# Mutating a nanobody against a fish CARD domain

A protein surface that mixes charged side chains with exposed backbone is an awkward thing to bind. Water already satisfies its polar groups, so a binder must replace whatever hydrogen bonds it displaces while fitting closely over the little nonpolar surface available. The site here, on a CARD domain-containing protein from Euacanthomorphacea, posed that problem with a short loop and neighboring helices bearing both acidic and basic residues.

Target sequence: TAQEKLFQVRSSFVDKVSDPVLNKLLDELLHCGVLTDSENEVLRAKPRADKARELIDTVRKKGVDASTELIKVLKANDPYCCRELGLC

Starting nanobody: EVQLVESGGGVVQPGGSLRLSCVASRISESPSNYAWYRQTPGNQRDWLATIRRLGKKYYADSVKGRFTVSRDNAKNTVYLQMNSLRPEDTALYYCRDGKREYWGQGTLVTVSS

Modelled complex:
């Protein structure tokens, strides 16, 4: 499942995803409602590595559809990173 | 100013069903994505479902298969059909316009025998 894939690549995601890409992911996930305004505000304030860690964990724990959406928006915003992680 | 009014909550037995409605009023722009959330005392709002402008639907795993989101754009209304209700579904339910930071009063759902 998408949530299992996110768990498998968690460490690499934290290591590799840039802060500008993370902020784009936050915007997209807020706009589709997967993240609340509170979650988005808390995450946006964190340093890059903590932001990545908490984003992937928050989304993964919401389930398959939320996890699929994270992968889709990652692909749209950083297709190279998406492929390097093995998610595309 | 956009106001969201949730309705349709009530008391229901386990295994029962309810249909919630959310009417968006005072809209000055095109319809956007809508999402349903619920909140229990002392906790943050939990995301349940999203329906996009063109009808694509996403669900939290906790409700997938039991809840169905739908929309009627002519009425500016979003629905949440809740089936196979359980006591843990007891909460205050909110809808939200995904492009704006507005919360309504919510509608209370109580699932108890």
């Amino acid at each position: 499942t998408a949530q299992e894939k996110l768990f498998q690549v968690r460490s690499s995601f934290v290591d590799k995803v840039s802060d500008p890409v993370l902020n784009k992911l936050l915007d997209e996930l807020l706009h589709c409602g997967v993240l609340t305004d509170s979650e988005n505000e808390v995450l946006r304030a964190k340093p890059r590595a903590d932001k990545a860690r908490e984003l992937i964990d928050t989304v993964r724990k919401k389930g398959v559809d939320a996890s699929t959406e994270l992968i889709k928006v990652l692909k749209a915003n950083d297709p190279y990173c998406c492929r390097e992680l093995g998610l595309c | 100013e956009v106001q969201l009014v949730e309705s349709g909550g009530g008391v229901v037995q386990p295994g029962g069903s309810l249909r919630l409605s959310c009417v968006a009023s005072r809209i000055s722009e095109s319809p956007s994505n809508y999402a349903w959330y619920r909140q229990t005392p002392g906790n943050q709002r939990d995301w349940l479902a999203t329906i996009r402008r063109l009808g694509k639907k996403y669900y939290a795993d906790s409700v997938k298969g039991r809840f169905t989101v739908s929309r009627d754009n002519a009425k500016n209304t979003v629905y949440l059909q809740m089936n196979s209700l359980r006591p843990e579904d007891t909460a205050l339910y909110y809808c939200r316009d995904g492009k704006r930071e507005y919360w309504g009063q919510g509608t209370l759902v109580t699932v108890s025998s």

All structures and binding outcomes described here came from computation, and none was measured. Residues are numbered sequentially along each chain, not by an antibody numbering scheme.

In the starting model, the nanobody's framework and complementarity-determining regions (CDRs) met the target from H31 to D37 and from K62 to K72. Each variant was made from, and compared with, the best design up to that point, called the parent sequence.

## Y59F

Y59F left predicted affinity about the same. Binder Y59, in CDR2, hydrogen-bonded to target D65 through its backbone, and phenylalanine kept that bond. Removing the ring's hydroxyl therefore took away nothing the contact used. The parent sequence stayed as it was.

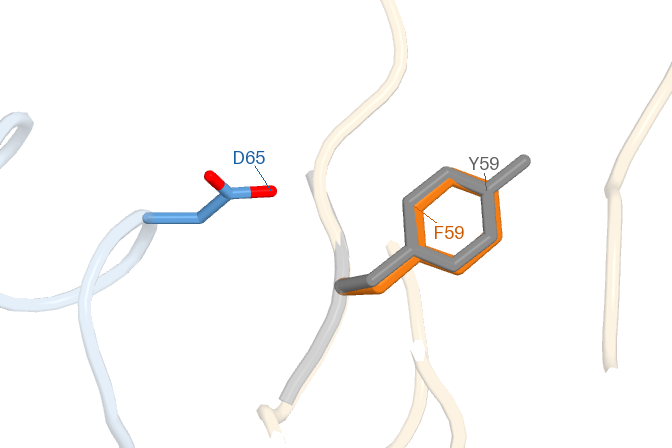
Y59F is shown beside target D65, with the old side chain gray, the new one orange and target residues blue. Throughout, dashed lines are the polar contacts of just the one model drawn; the text counts only contacts that most of the models share.

## G98L

The calculation strongly disfavored G98L. Binder G98, in CDR3, had only grazed target L30 and H31, and with leucine there the complex could not be modelled with confidence. Glycine fits tight spaces and permits unusual backbone angles, so leucine may have crowded the target or distorted the loop. Glycine was retained.

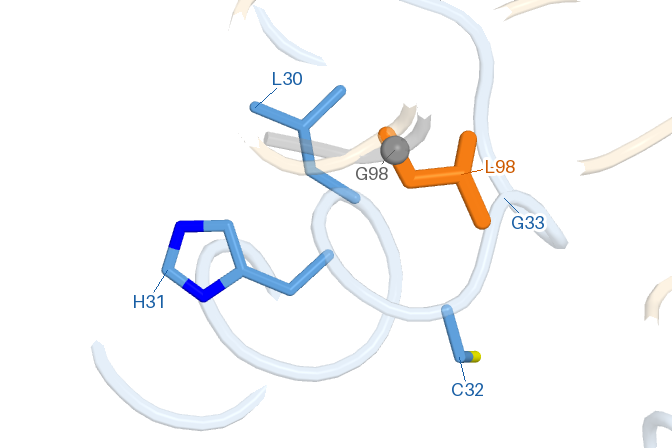
G98L is overlaid on the parent's pose, near target L30, H31, C32 and G33.

## Y34I

Y34I was expected to enhance affinity, and it became the parent sequence. Neither tyrosine nor isoleucine at this CDR1 position made a lasting contact with the target, so the contacts did not explain the gain. An indirect effect on the neighboring binder N33, which did reach the target, was possible but untested.

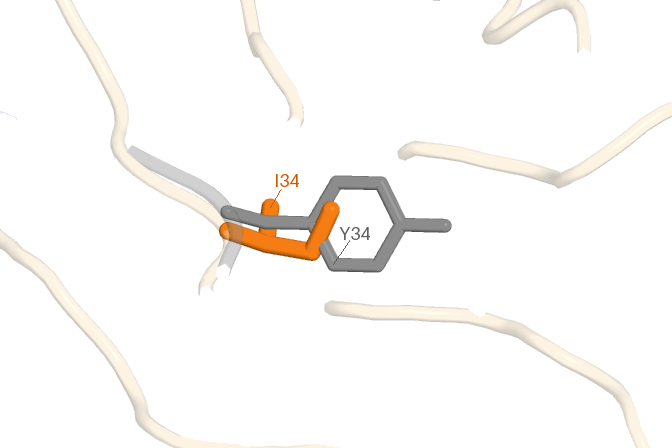
Y34I is shown with no target residue close enough to draw.

## R52P

R52P was expected to reduce affinity sharply and was discarded. Binder R52, in CDR2, had formed a salt bridge with target E69, whereas the proline variant gave no reliable binding geometry. Proline both removes the positive charge and restricts the backbone, and either change could have been responsible.

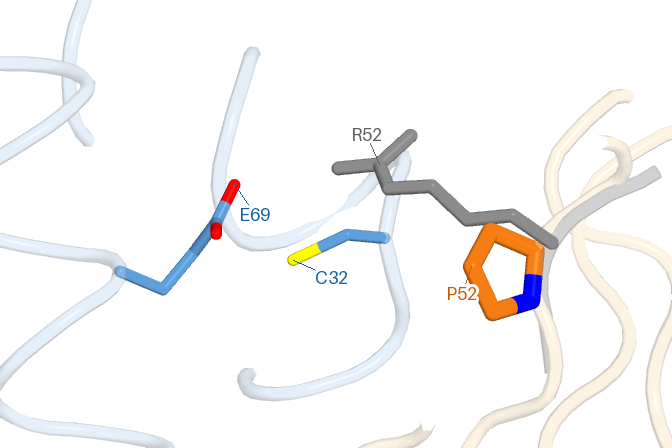
R52P is superimposed on the parent's pose, with target C32 and E69.

## Y58L

Y58L was strongly favored by the calculation and joined Y34I in the parent sequence. Binder Y58, in CDR2, had lain against target E69 and hydrogen-bonded to it. Leucine gave up that bond but nestled against both D65 and E69.

Acidic residues have nonpolar carbons beneath their charged tips, and leucine may have fitted over these better than a flat ring could. An exposed hydrogen bond competes with water and can be worth less than a close fit.

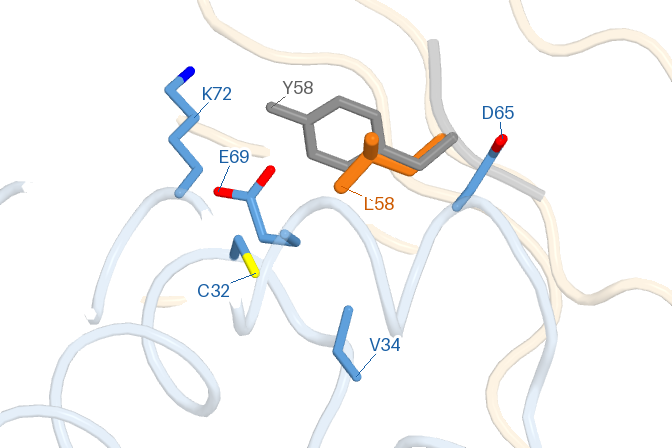
Y58L is shown among target C32, V34, D65, E69 and K72.

## G98A

With G98A, predicted affinity was essentially unchanged. Alanine rested against target H31, where glycine had made only glancing contact. Elsewhere, binder L58 gained contact with target C32, while binder Y37 lost its packing against target G33. Read alongside G98L, this suggested that the position could accommodate a methyl group but not a bulky side chain. The parent sequence kept glycine.

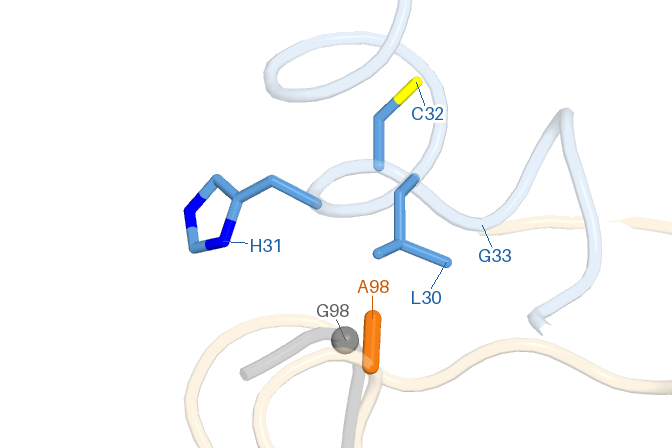
G98A is shown next to target L30, H31, C32 and G33.

## R52K

The calculation favored R52K, which was carried forward with Y34I/Y58L. Like arginine in the parent sequence, lysine formed a salt bridge with target E69 while lying near the similarly charged target K72. The visible difference was elsewhere, as binder framework residue W47 gained contact with target A66.

The slimmer lysine may have let the surfaces settle together while preserving the charge pair. That remained an inference, since the contacts at position 52 did not distinguish the two residues.

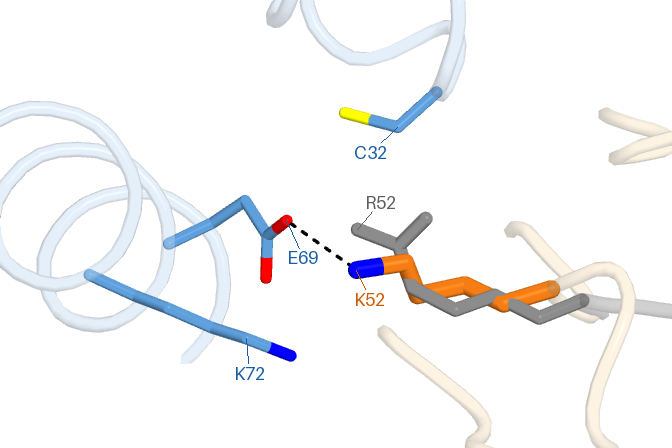
R52K is shown with target C32, E69 and K72.

## N33L

N33L was expected to reduce affinity. Binder N33, in CDR1, had hydrogen-bonded to the backbone of target H31 and leaned against C32. Leucine touched both residues but could not form the bond. Packing was also lost in the framework, between binder Y37 and target G33, and between binder W47 and target K62 and A66. A larger, nonpolar side chain here may have shifted how the whole nanobody sat, and the mutation was dropped.

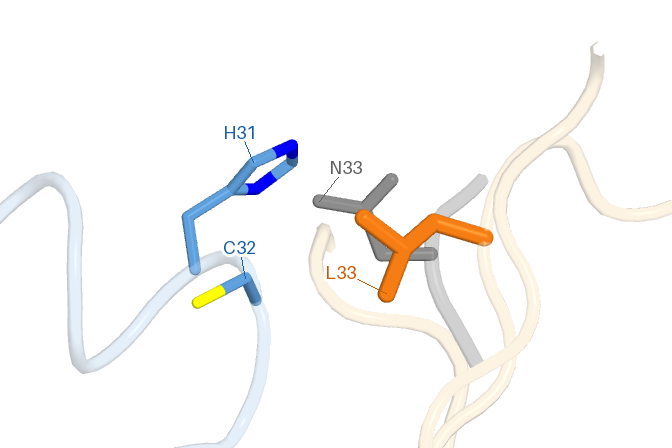
N33L is shown beside target H31 and C32.

## Y59F again

Tried in the Y34I/R52K/Y58L background, Y59F was once more neither favored nor disfavored by the calculation. The backbone hydrogen bond to target D65 persisted. Even with leucine now next door at binder position 58, the hydroxyl appeared dispensable, though removing it offered no advantage and tyrosine stayed.

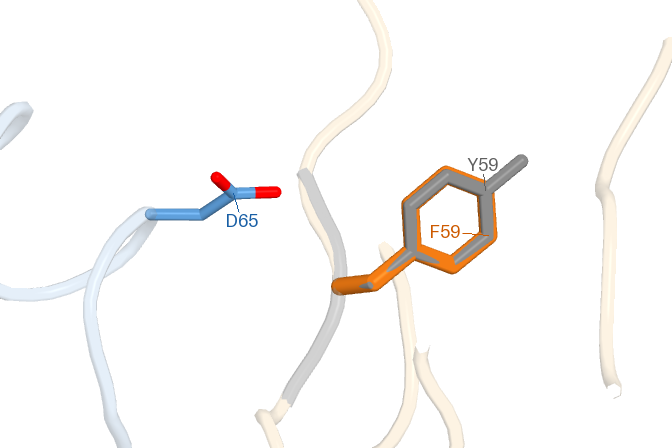
Y59F is shown in this background with target D65.

## L58V

A large drop in affinity was expected for L58V. Binder L58 had lain against target D65 and E69, but the valine variant could not be placed confidently on the target. Valine is one carbon shorter and branches closer to the backbone, so it may have failed to reach the surface that leucine covered. Nonpolar character alone was apparently insufficient, and leucine remained.

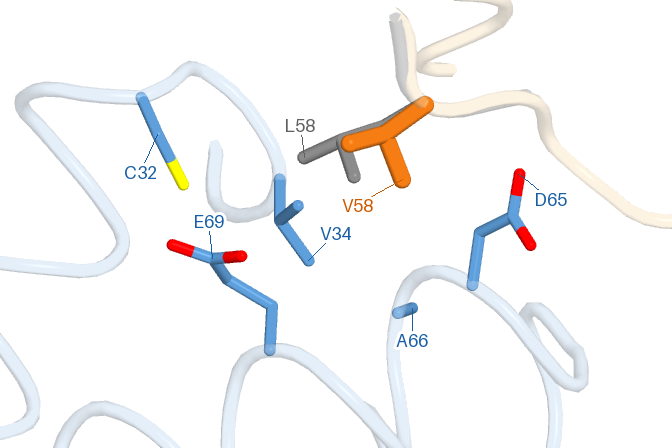
L58V is overlaid on the parent's pose, near target C32, V34, D65, A66 and E69.

## L58F

L58F was heavily disfavored by the calculation and was set aside. Phenylalanine kept the contact with target E69 but touched C32 instead of D65, and binder N33 lost its own packing against C32.

Both aromatic residues tried here fared much worse than leucine, so tyrosine's hydroxyl was unlikely to have been its only drawback. Together with valine, they suggested a site that selected for length and shape.

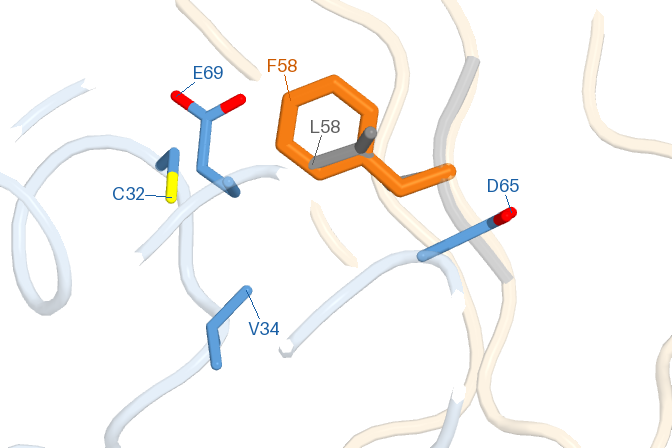
L58F is shown among target C32, V34, D65 and E69.

## R96M

R96M was expected to reduce affinity substantially. Binder R96, in CDR3, had formed a salt bridge with target D37, whereas methionine only brushed target G33. Methionine offers a long, flexible chain but no charge, so the loss probably reflected D37 being left without its positive partner. Arginine stayed in the parent sequence.

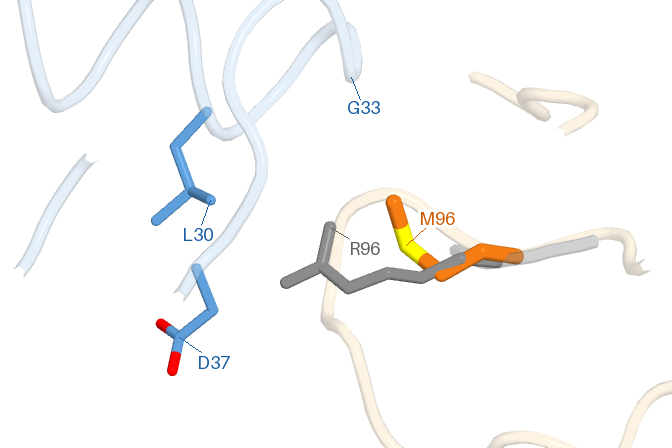
R96M is shown with target L30, G33 and D37.

## E101H

The calculation made no real distinction between E101H and the parent sequence. Binder E101, in CDR3, had been close enough to target D37 in the starting model to suggest repulsion. In this parent, however, it made only marginal contact with D37, as did histidine. There was probably little repulsion to relieve, and the mutation was not adopted.

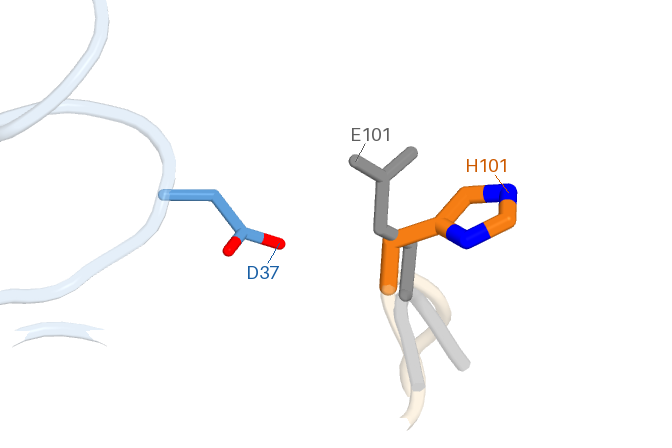
E101H is shown near target D37.

## N33D

N33D had no appreciable effect on predicted affinity. Aspartate lay against target H31 and C32 but lacked asparagine's hydrogen bond to the H31 backbone. Leucine had lost the same bond and fared worse, so the missing bond alone could not explain N33L. Aspartate is polar and almost the same shape as asparagine, and it left the framework packing intact, which may have been the difference. The parent sequence kept asparagine.

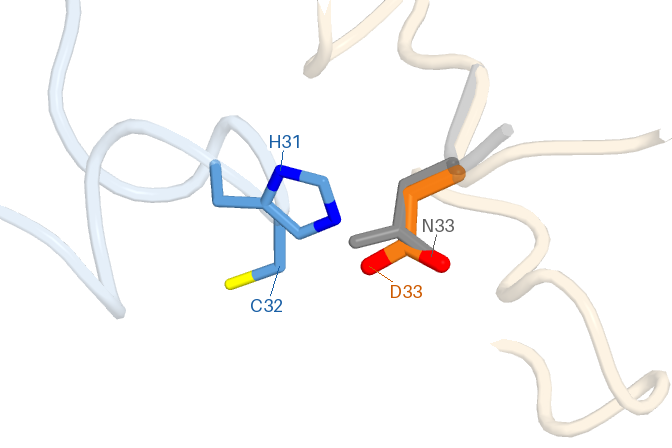
N33D is shown beside target H31 and C32.

## K57R

Predicted affinity held steady with K57R, which was not carried forward. At this CDR2 position, lysine and arginine each only skimmed target D65. The neighboring binder K56 no longer sat close to target K72, but separating those positive charges brought no evident benefit. Exchanging the two basic residues mattered at position 52, where they formed a salt bridge, but not at this peripheral position.

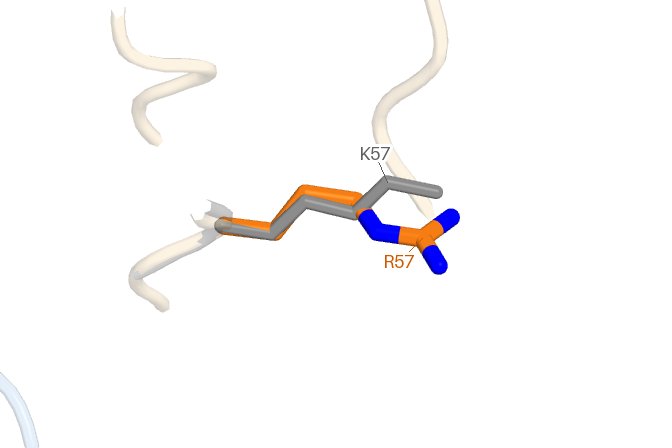
K57R is shown with no target residue near enough to include.

## L54S

L54S was expected neither to enhance nor to reduce affinity. Neither leucine nor serine at this CDR2 position engaged the target consistently, which fitted the indifference to such a large change in size and polarity. Binder E101 came close to the like charge of target D37 without an apparent net cost. The parent sequence was unchanged.

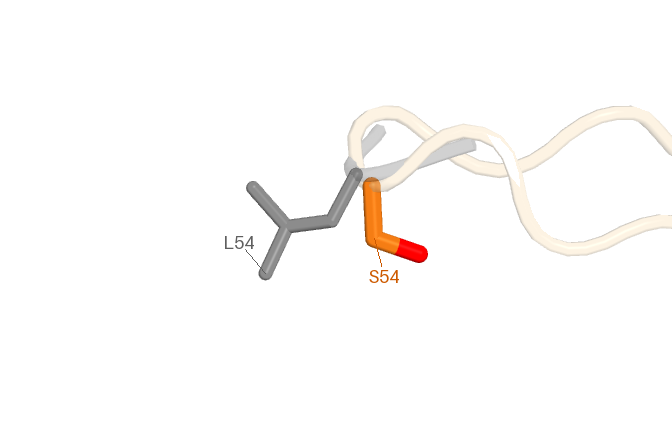
L54S is shown without target residues, as none lay close enough.

## Y59S

Y59S came out level with the parent sequence in the calculation. Serine removed the entire ring, yet the backbone hydrogen bond to target D65 survived. With Y59F, this indicated that the position contributed mainly through its main chain. Tyrosine was again retained.

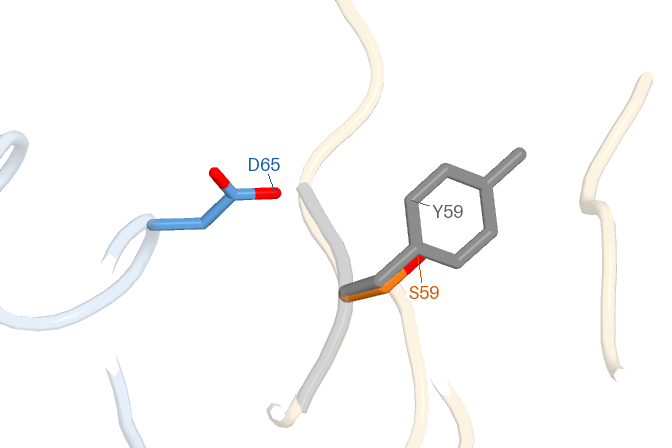
Y59S is shown next to target D65.

## T50Q

The calculation disfavored T50Q by a wide margin. Binder T50, in CDR2, had both hydrogen-bonded to the backbone of target C32 and fitted against that residue. Glutamine kept the bond but lost the packing. Binder Y37 and W47 also lost their packing against target G33, and binder E101 approached target D37.

The longer side chain probably held the nanobody away from the target loop, so preserving the hydrogen bond was not enough. Threonine was kept.

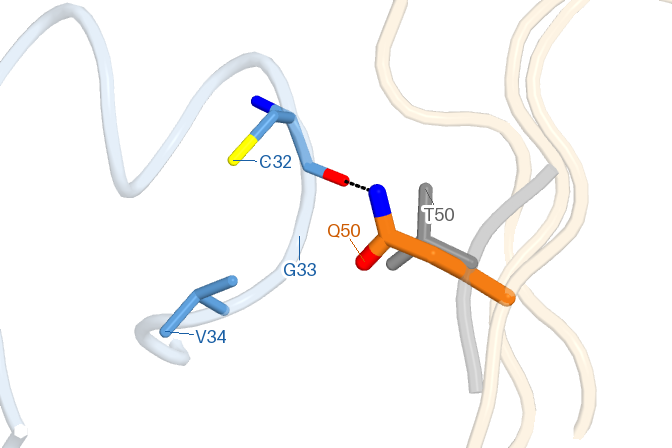
T50Q is shown with target C32, G33 and V34.

## The final design

The best design overall was Y34I/R52K/Y58L. It was expected to have much higher affinity than the starting nanobody, and its interface was modelled with confidence.

Final sequence: EVQLVESGGGVVQPGGSLRLSCVASRISESPSNIAWYRQTPGNQRDWLATIKRLGKKLYADSVKGRFTVSRDNAKNTVYLQMNSLRPEDTALYYCRDGKREYWGQGTLVTVSS

Its model also showed framework hydrogen bonds absent at the start, from binder Q44 to target S38 and from binder W103 to target D37. Neither could be assigned to a particular mutation.

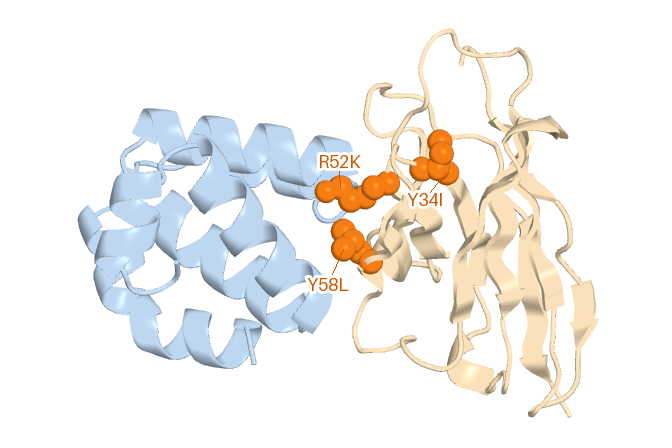
The whole final complex is shown with the target pale blue, the binder pale orange and the side chains that differ from the start as orange spheres.

## What this target wants from a binder

The predictions favored a close fit around target H31 to V34, flanked by positive partners for the target's acids. On the binder, that meant arginine at 96 for target D37, and lysine in preference to arginine at 52 for target E69. Position 58 was best served by leucine lying against target D65 and E69. Near target H31 and C32, compact polar residues were preferred: threonine at 50, and asparagine or aspartate at 33. Isoleucine at 34 was favored for reasons the contacts did not reveal.

The binder's framework also carried much of the modelled interface. Y37 and W47 covered the target loop around G33, D61 engaged target K62 to V64, and K64 paired with target D65. These residues were never mutated, so their importance was inferred from the models alone. Binder positions 54, 57, 59 and 101 tolerated the changes tried, and 98 accepted glycine or alanine.

The predictions argued against valine or an aromatic ring at 58, proline at 52 and an uncharged replacement at 96. They also disfavored added bulk facing the target around H31 to G33, whether leucine at binder position 33 or 98 or glutamine at 50.